Designing a minibinder against an HPt domain-containing protein

Trp105 offers the largest ring system in the site we are considering, a mostly helical surface of an HPt domain-containing protein from Rhodobacterales. The site also holds nonpolar residues, several acids and a few arginines, and our binder is a 78-residue miniprotein. All structures and binding outcomes here are computed, not measured in a laboratory.

The target: MNPAPLCTLFNTLADHDAEDIVCRALQDIAIKLDHLQTSRRIGAFSEIPAPAKRMGAIADQIGLTEVALVARHTATAAEMRCGVALGATIARLERAFDAAVSHVWDFRDYA

The starting binder: SVEERILRQFLKQREVYRALVTGSEPPPEIAEAIEELAEEVAKEEGLTPEERAARLRRRAVLQLMDLWDRLQEARRNQ

Predicted structure:
Amino acid sequence: MNPAPLCTLFNTLADHDAEDIVCRALQDIAIKLDHLQTSRRIGAFSEIPAPAKRMGAIADQIGLTEVALVARHTATAAEMRCGVALGATIARLERAFDAAVSHVWDFRDYA
Amino acid sequence: SVEERILRQFLKQREVYRALVTGSEPPPEIAEAIEELAEEVAKEEGLTPEERAARLRRRAVLQLMDLWDRLQEARRNQ
Repeated sequence: MNPAPLCTLFNTLADHDAEDIVCRALQDIAIKLDHLQTSRRIGAFSEIPAPAKRMGAIADQIGLTEVALVARHTATAAEMRCGVALGATIARLERAFDAAVSHVWDFRDYA
Repeated sequence: SVEERILRQFLKQREVYRALVTGSEPPPEIAEAIEELAEEVAKEEGLTPEERAARLRRRAVLQLMDLWDRLQEARRNQ
């Protein structure tokens, strides 16, 4: 993870505004992950590169560097029509995303 | 208050998501919530066990984010 983008958001915006931007970004990534998984399952490989690349850009905006890297690899695997690599990169992408959500949303003191 | 109710729901859903991601044995209340969510996912046919687990995690995290949105809305209305 690159902490600089999140630090910038929280330094320049009210806390709730920065939190809203992060939540929206994570929602967008989660929706796209579901789309990628469905597209792989039905063999619609041509439907994968664009949303994977957009996912990577969103991830970079909030410092999720592993998500962004694996999303790029996922797009490449789909463009090359390599089913084994595509399955592997989507599985890694799901794990990287879940780790990122756990890190962001594991707020210890909400009350 | 409305905020307190939504916060409790959010924290519960965070534990649901955490248990699904870590695979840890959750308390009974969380286990029941996971079973309810799993029943919704089970209505989808043709998924492998791995696909089903991933779908379950996606559903859980999207519900968590919806609760977070509701929590922020409740806080703005104070």

Each step makes mutations in the incumbent, the best binder so far, and they carry forward only if the variant displaces it.

1. Does binding survive Gly46Tyr, Ala54Glu and Trp68Ile intact? No, it is predicted to weaken greatly. In the incumbent, Trp68 lies against target Glu19, Cys23 and Trp105, the Gly46 backbone hydrogen-bonds to target Arg41, and Ala54 grazes target Glu94. The variant cannot be placed reliably on the target, so its contacts are unknown. A lost ring, a stiffer loop or neighbouring acids could each be responsible.

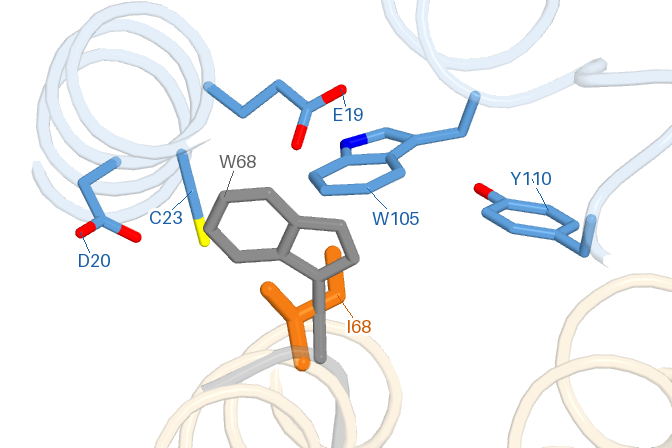
Trp68Ile, laid onto the incumbent's pose near target Glu19, Cys23 and Trp105, with the old side chain gray, the new one orange and target residues blue. The close-ups each come from a single predicted structure, whose polar contacts are dashed; the discussion ignores those that don't recur across predictions.

2. What's the verdict on Arg57Tyr with Trp68Tyr? Unfavourable, with much weaker predicted binding and no dependable model of the complex. Arg57, on the binder's third helix, forms salt bridges with target Glu94 and Asp98, which a neutral tyrosine cannot replace. The smaller ring at 68 may also contribute.

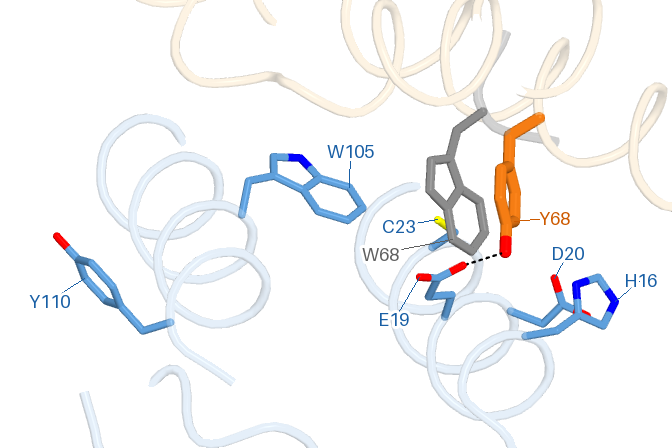
Trp68Tyr beside target Glu19, Cys23, Trp105 and Tyr110.

3. Are Leu47Asp and Leu62Gly harmful or helpful to the complex? Very harmful, by prediction. The binder's Leu47 rests on target Arg41 from a loop, while Leu62 covers target Ala30. No clear binding mode emerges; glycine plausibly removes that cover and loosens the third helix, though the aspartate may share the blame.

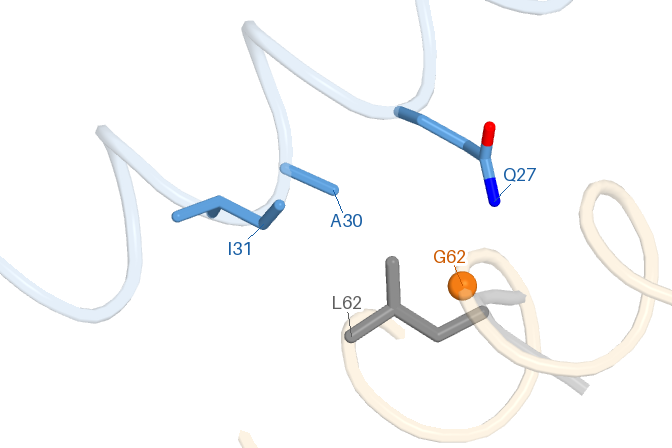
Leu62Gly opposite target Gln27, Ala30 and Ile31.

4. Would ordering Tyr17Phe with Met65Arg give us a better binder? No, we should expect a far worse one. On the binder's first helix, Tyr17 hydrogen-bonds to target Asp98, and phenylalanine lacks its hydroxyl. Met65 nestles against target Cys23, Leu26 and Gln27, where burying a charge is probably costly. The variant's placement is too uncertain to check either idea.

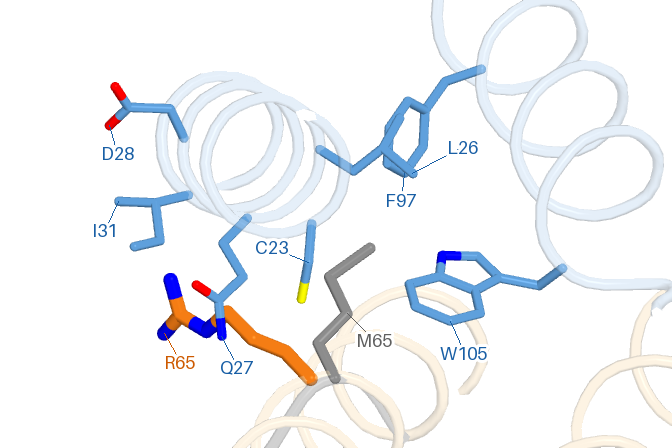
Met65Arg, laid onto the incumbent's pose near target Cys23, Leu26 and Gln27.

5. Can you judge whether Leu47Ile and Met65Asp make this a better or a worse binder? A much worse one, the prediction says, with no settled geometry. Isoleucine keeps the loop position by target Arg41 nonpolar, so suspicion falls mainly on Asp65, which again offers a charge to the patch around target Leu26.

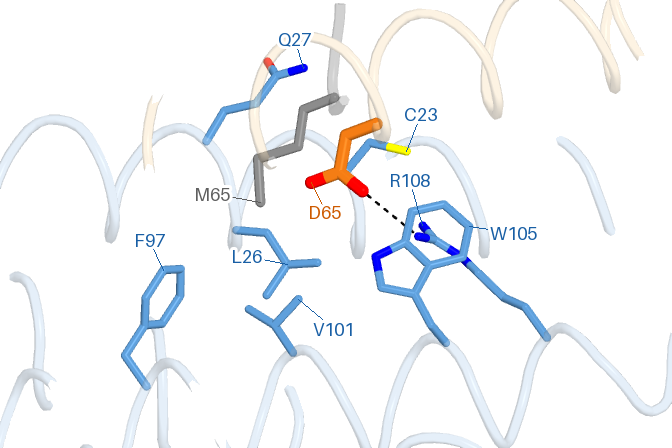
Met65Asp among target Cys23, Leu26, Gln27 and Trp105.

6. Hypothetically, would Glu50Arg with Arg57Tyr make binding worse or better? Far worse, as computed, and the arrangement of the complex is uncertain. The binder's Glu50 has no lasting contact to lose, whereas Arg57 pairs with target Glu94 and Asp98. Together with step 2, this suggests that its charge matters, although neither step isolates it.

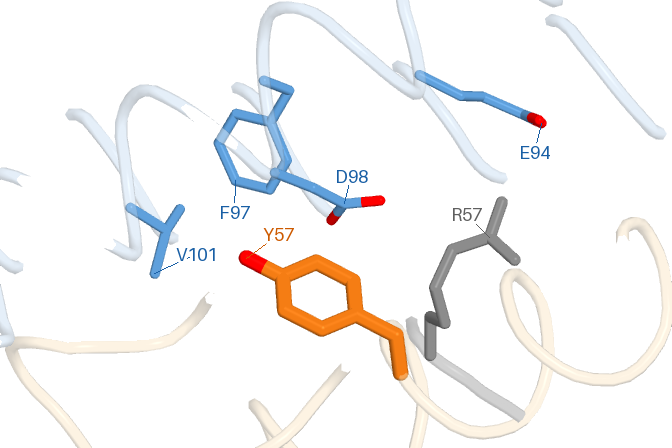
Arg57Tyr, laid onto the incumbent's pose near target Glu94 and Asp98.

7. Does binding come through Ile6Leu and Leu47Glu intact? Yes, and it is predicted to improve greatly. Glu47 lies along target Arg41 as leucine does, but adds a salt bridge, and nearby binder Glu44 gains a hydrogen bond to target Thr38. Some first-helix contacts fade, including Tyr17's bond to target Asp98. Position 6 makes no steady contact either way, so the glutamate is the likelier cause. Both mutations enter the incumbent.

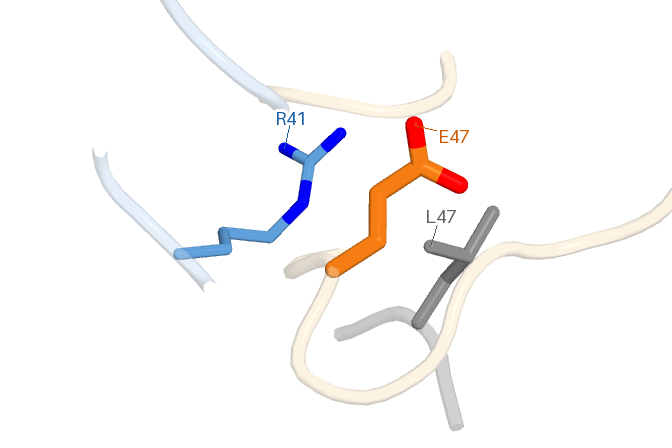
Leu47Glu next to target Arg41.

8. What's the verdict on Glu51Leu with Arg58Asn? Strongly unfavourable for predicted binding. In the incumbent, Glu51 pairs with target Arg40 and Arg41, while Arg58 stretches over target Ala30, Leu33 and Phe97 to reach Asp34 and Glu94. The variant finds no convincing fit, perhaps because neither replacement can form those salt bridges.

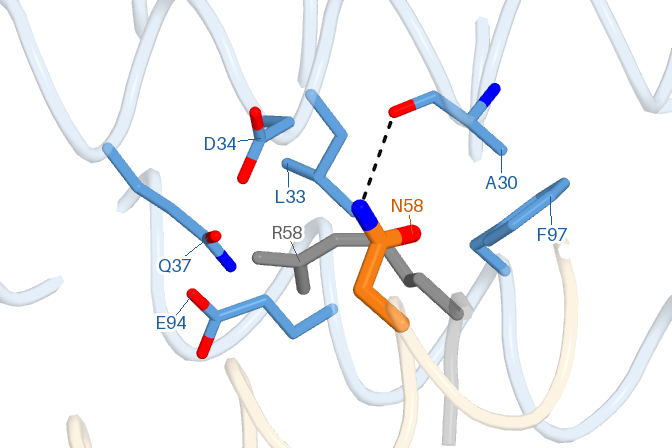
Arg58Asn among target Leu33, Asp34, Glu94 and Phe97.

9. Do Arg55Asn and Arg58His harm or help the complex? They harm it badly in the model. His58 still touches target Leu33 and Asp34 and hydrogen-bonds to Glu94, but lacks arginine's salt bridges and its reach to target Ala30 and Phe97. Asn55 only brushes target Asp34, where Arg55 lies close, and binder Glu47 loses target Arg41. Shorter, largely neutral side chains seem a poor match for these acids.

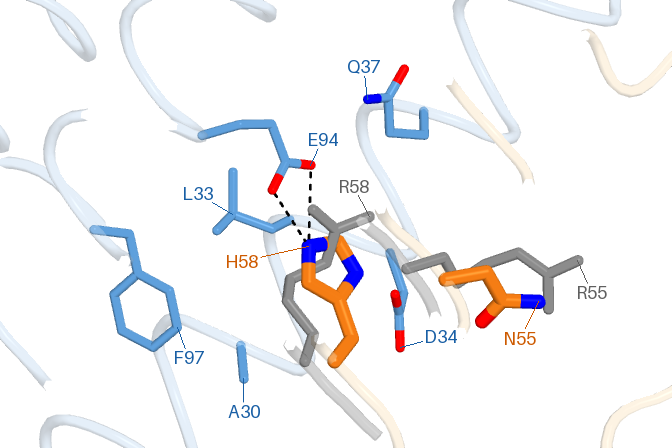
Arg58His and Arg55Asn near target Leu33, Asp34 and Glu94.

10. Would ordering Gly46Tyr with Arg58Phe get us a better binder than we have? No, a far worse one is expected, with no trustworthy pose. Phenylalanine might suit target Leu33 and Phe97, but cannot answer the charges of Asp34 and Glu94. Replacing Gly46, which just skims target Arg41, may also strain the binder's loop.

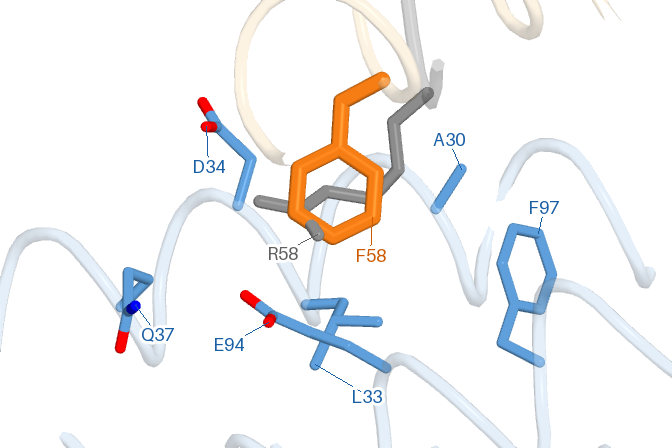
Arg58Phe facing target Leu33, Asp34, Glu94 and Phe97.

11. Would you say Arg18Met and Arg76Glu make a better or a worse binder? Neither; predicted binding stays comparable, and the incumbent remains. Met18 gives up a salt bridge to target Asp106, and Glu76 trades one with target Asp20 for a hydrogen bond to His16. These outlying bridges may be worth little, or the new bond may compensate.

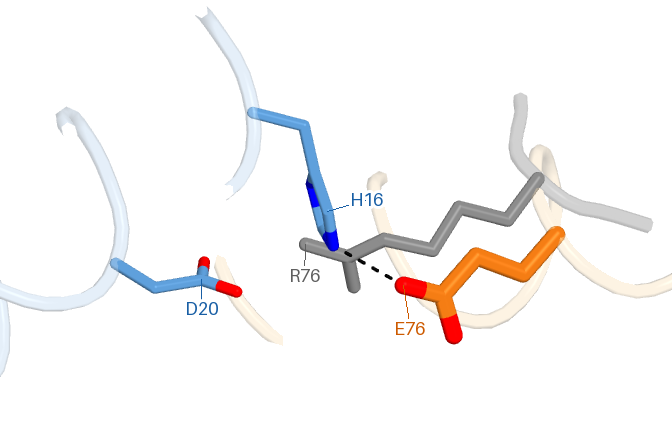
Arg76Glu beside target His16 and Asp20.

12. Suppose we make Phe10Asn and Val61Met: is binding worse or better? Much worse, by prediction. The incumbent's Phe10 leans on target Trp105, and Val61 meets target Val101. Without a reliable model of the variant, we can only infer that asparagine sacrifices aromatic contact or that methionine crowds a snug spot.

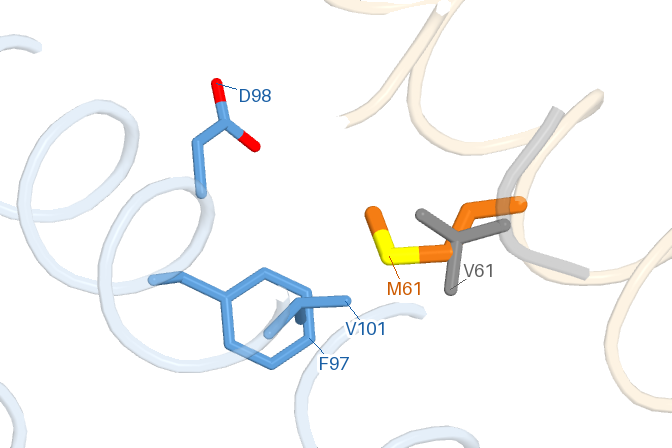
Val61Met opposite target Phe97, Asp98 and Val101.

13. Does binding survive Glu44Leu and Glu47Asp intact? No, computed binding weakens sharply. Leu44 loses the hydrogen bond to target Thr38 and the salt bridge to Arg41. Asp47 keeps its own bridge to that arginine but no longer lies along it, and binder Arg58 slips off target Phe97. A negative charge at 47 is apparently not enough by itself.

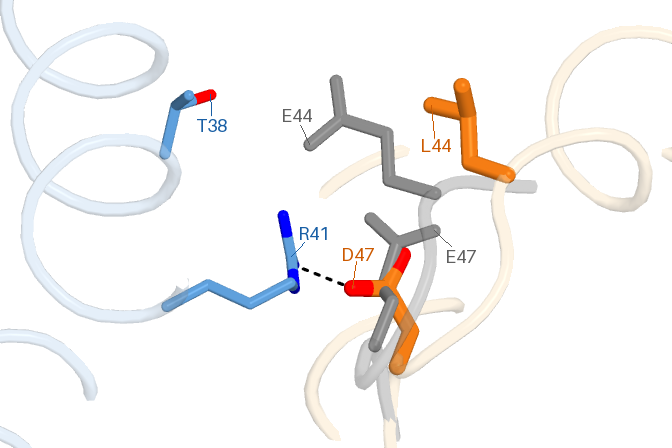
Glu47Asp and Glu44Leu with target Thr38 and Arg41.

14. What's the verdict on Gln63Lys, Trp68Phe and Asp69Asn? Favourable: predicted binding improves. Phe68 keeps tryptophan's contacts with target Glu19 and Trp105 and adds Cys23 and Tyr110, while binder Phe10 also regains that tyrosine. Asn69 removes a negative charge near target Asp20, and position 63 stays out of steady contact. Better ring fit, less repulsion or both may outweigh the contacts lost at binder Val61 and Leu62. All three mutations carry forward.

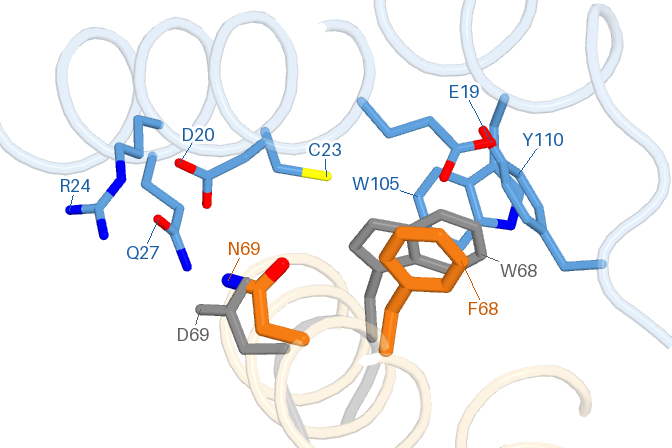
Trp68Phe and Asp69Asn near target Glu19, Asp20, Cys23, Trp105 and Tyr110.

15. Are Arg14Trp, Arg57Asn and Arg75Tyr harmful or helpful? Severely harmful, as modelled, leaving the binder's position unresolved. Its Arg14 and Arg75 only graze target Ala111 and Tyr110 respectively, but Arg57 holds a salt bridge to target Asp98. Losing that is a plausible cause, though the new rings might also interfere.

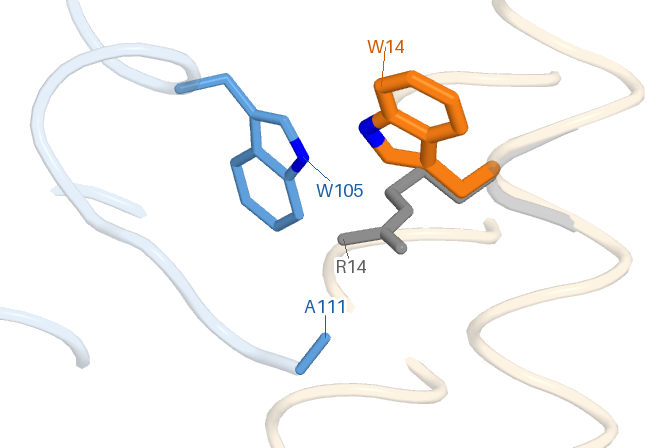
Arg14Trp, laid onto the incumbent's pose near target Trp105 and Ala111.

16. Would ordering Leu64Ala with Met65Tyr give us a better binder? Yes, a better one is predicted. Tyr65 retains methionine's contacts with target Leu26, Gln27 and Trp105, reaches Cys23 and hydrogen-bonds to Trp105. Although smaller than leucine, Ala64 meets that tryptophan more fully, perhaps by letting it settle closer. Binder Arg14 also gains contact with it as Phe68 lets go, and Tyr17 bonds to target Asp98 again. Both mutations join the incumbent.

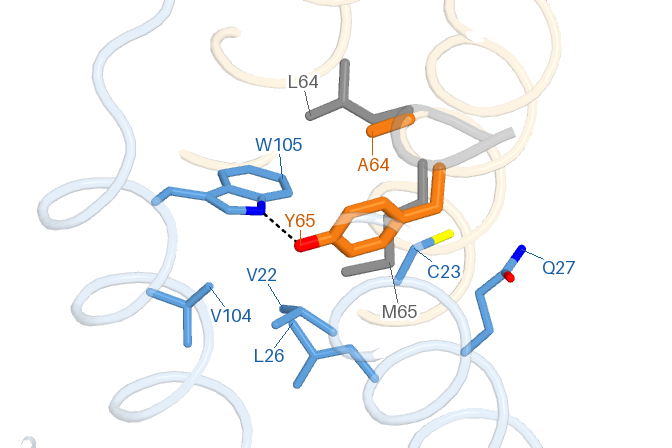
Met65Tyr and Leu64Ala among target Cys23, Leu26, Gln27 and Trp105.

17. Can you tell whether Arg18Ile, Glu47Tyr and Arg57Lys make a better or a worse binder? A far worse one, by prediction. Ile18 exchanges the salt bridge to target Asp106 for contact with Trp105, and Lys57 still pairs with target Asp98 but loses arginine's close packing. Tyr47 lies on target Arg41 and bonds to Thr38, while binder Glu44 loses both partners. That disruption may matter, but with other contacts gained, the cause is unclear.

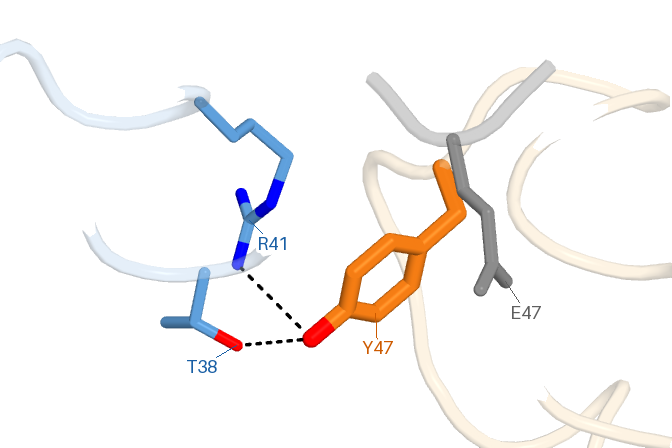
Glu47Tyr beside target Thr38 and Arg41.

The best design is therefore that of step 16, carrying Ile6Leu, Leu47Glu, Gln63Lys, Leu64Ala, Met65Tyr, Trp68Phe and Asp69Asn. It is predicted to bind far better than the start, and its interface is modelled with confidence.

Its sequence: SVEERLLRQFLKQREVYRALVTGSEPPPEIAEAIEELAEEVAKEEGETPEERAARLRRRAVLKAYDLFNRLQEARRNQ

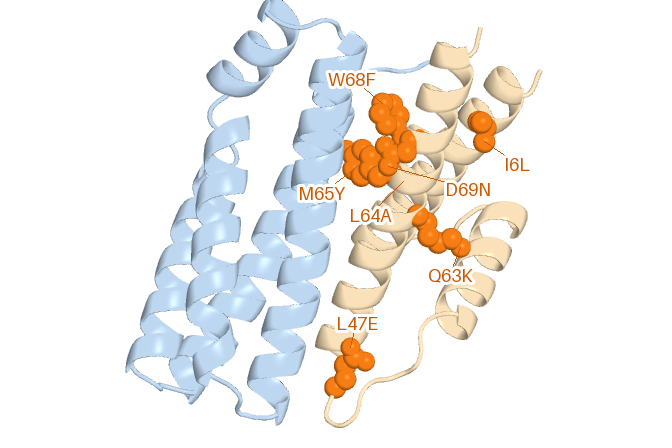
The final complex, with the target pale blue, the binder pale orange and side chains that differ from the start as orange spheres.

So what does this target want? Since the mutations always come in groups, the answer for any one position is an inference. Around target Thr38, Arg40 and Arg41, the predictions favour glutamates at binder positions 44, 47 and 51. Facing target Asp34, Glu94 and Asp98, they favour arginines at 57 and 58, which supply both charge and packing surface.

From target Cys23 and Leu26 across to Trp105 and Tyr110, they favour uncharged partners: tyrosine at 65, a small alanine at 64 and phenylalanine at 68, with neutral asparagine at 69 near target Asp20. The binder's Phe10, Tyr17, Val61 and Leu62 complete this surface, while its salt bridges at 18 and 76 look more negotiable. The predictions argue against a charge at 65, glycine at 62, tyrosine at 46, replacing either central arginine, and removing or shortening the loop's glutamates.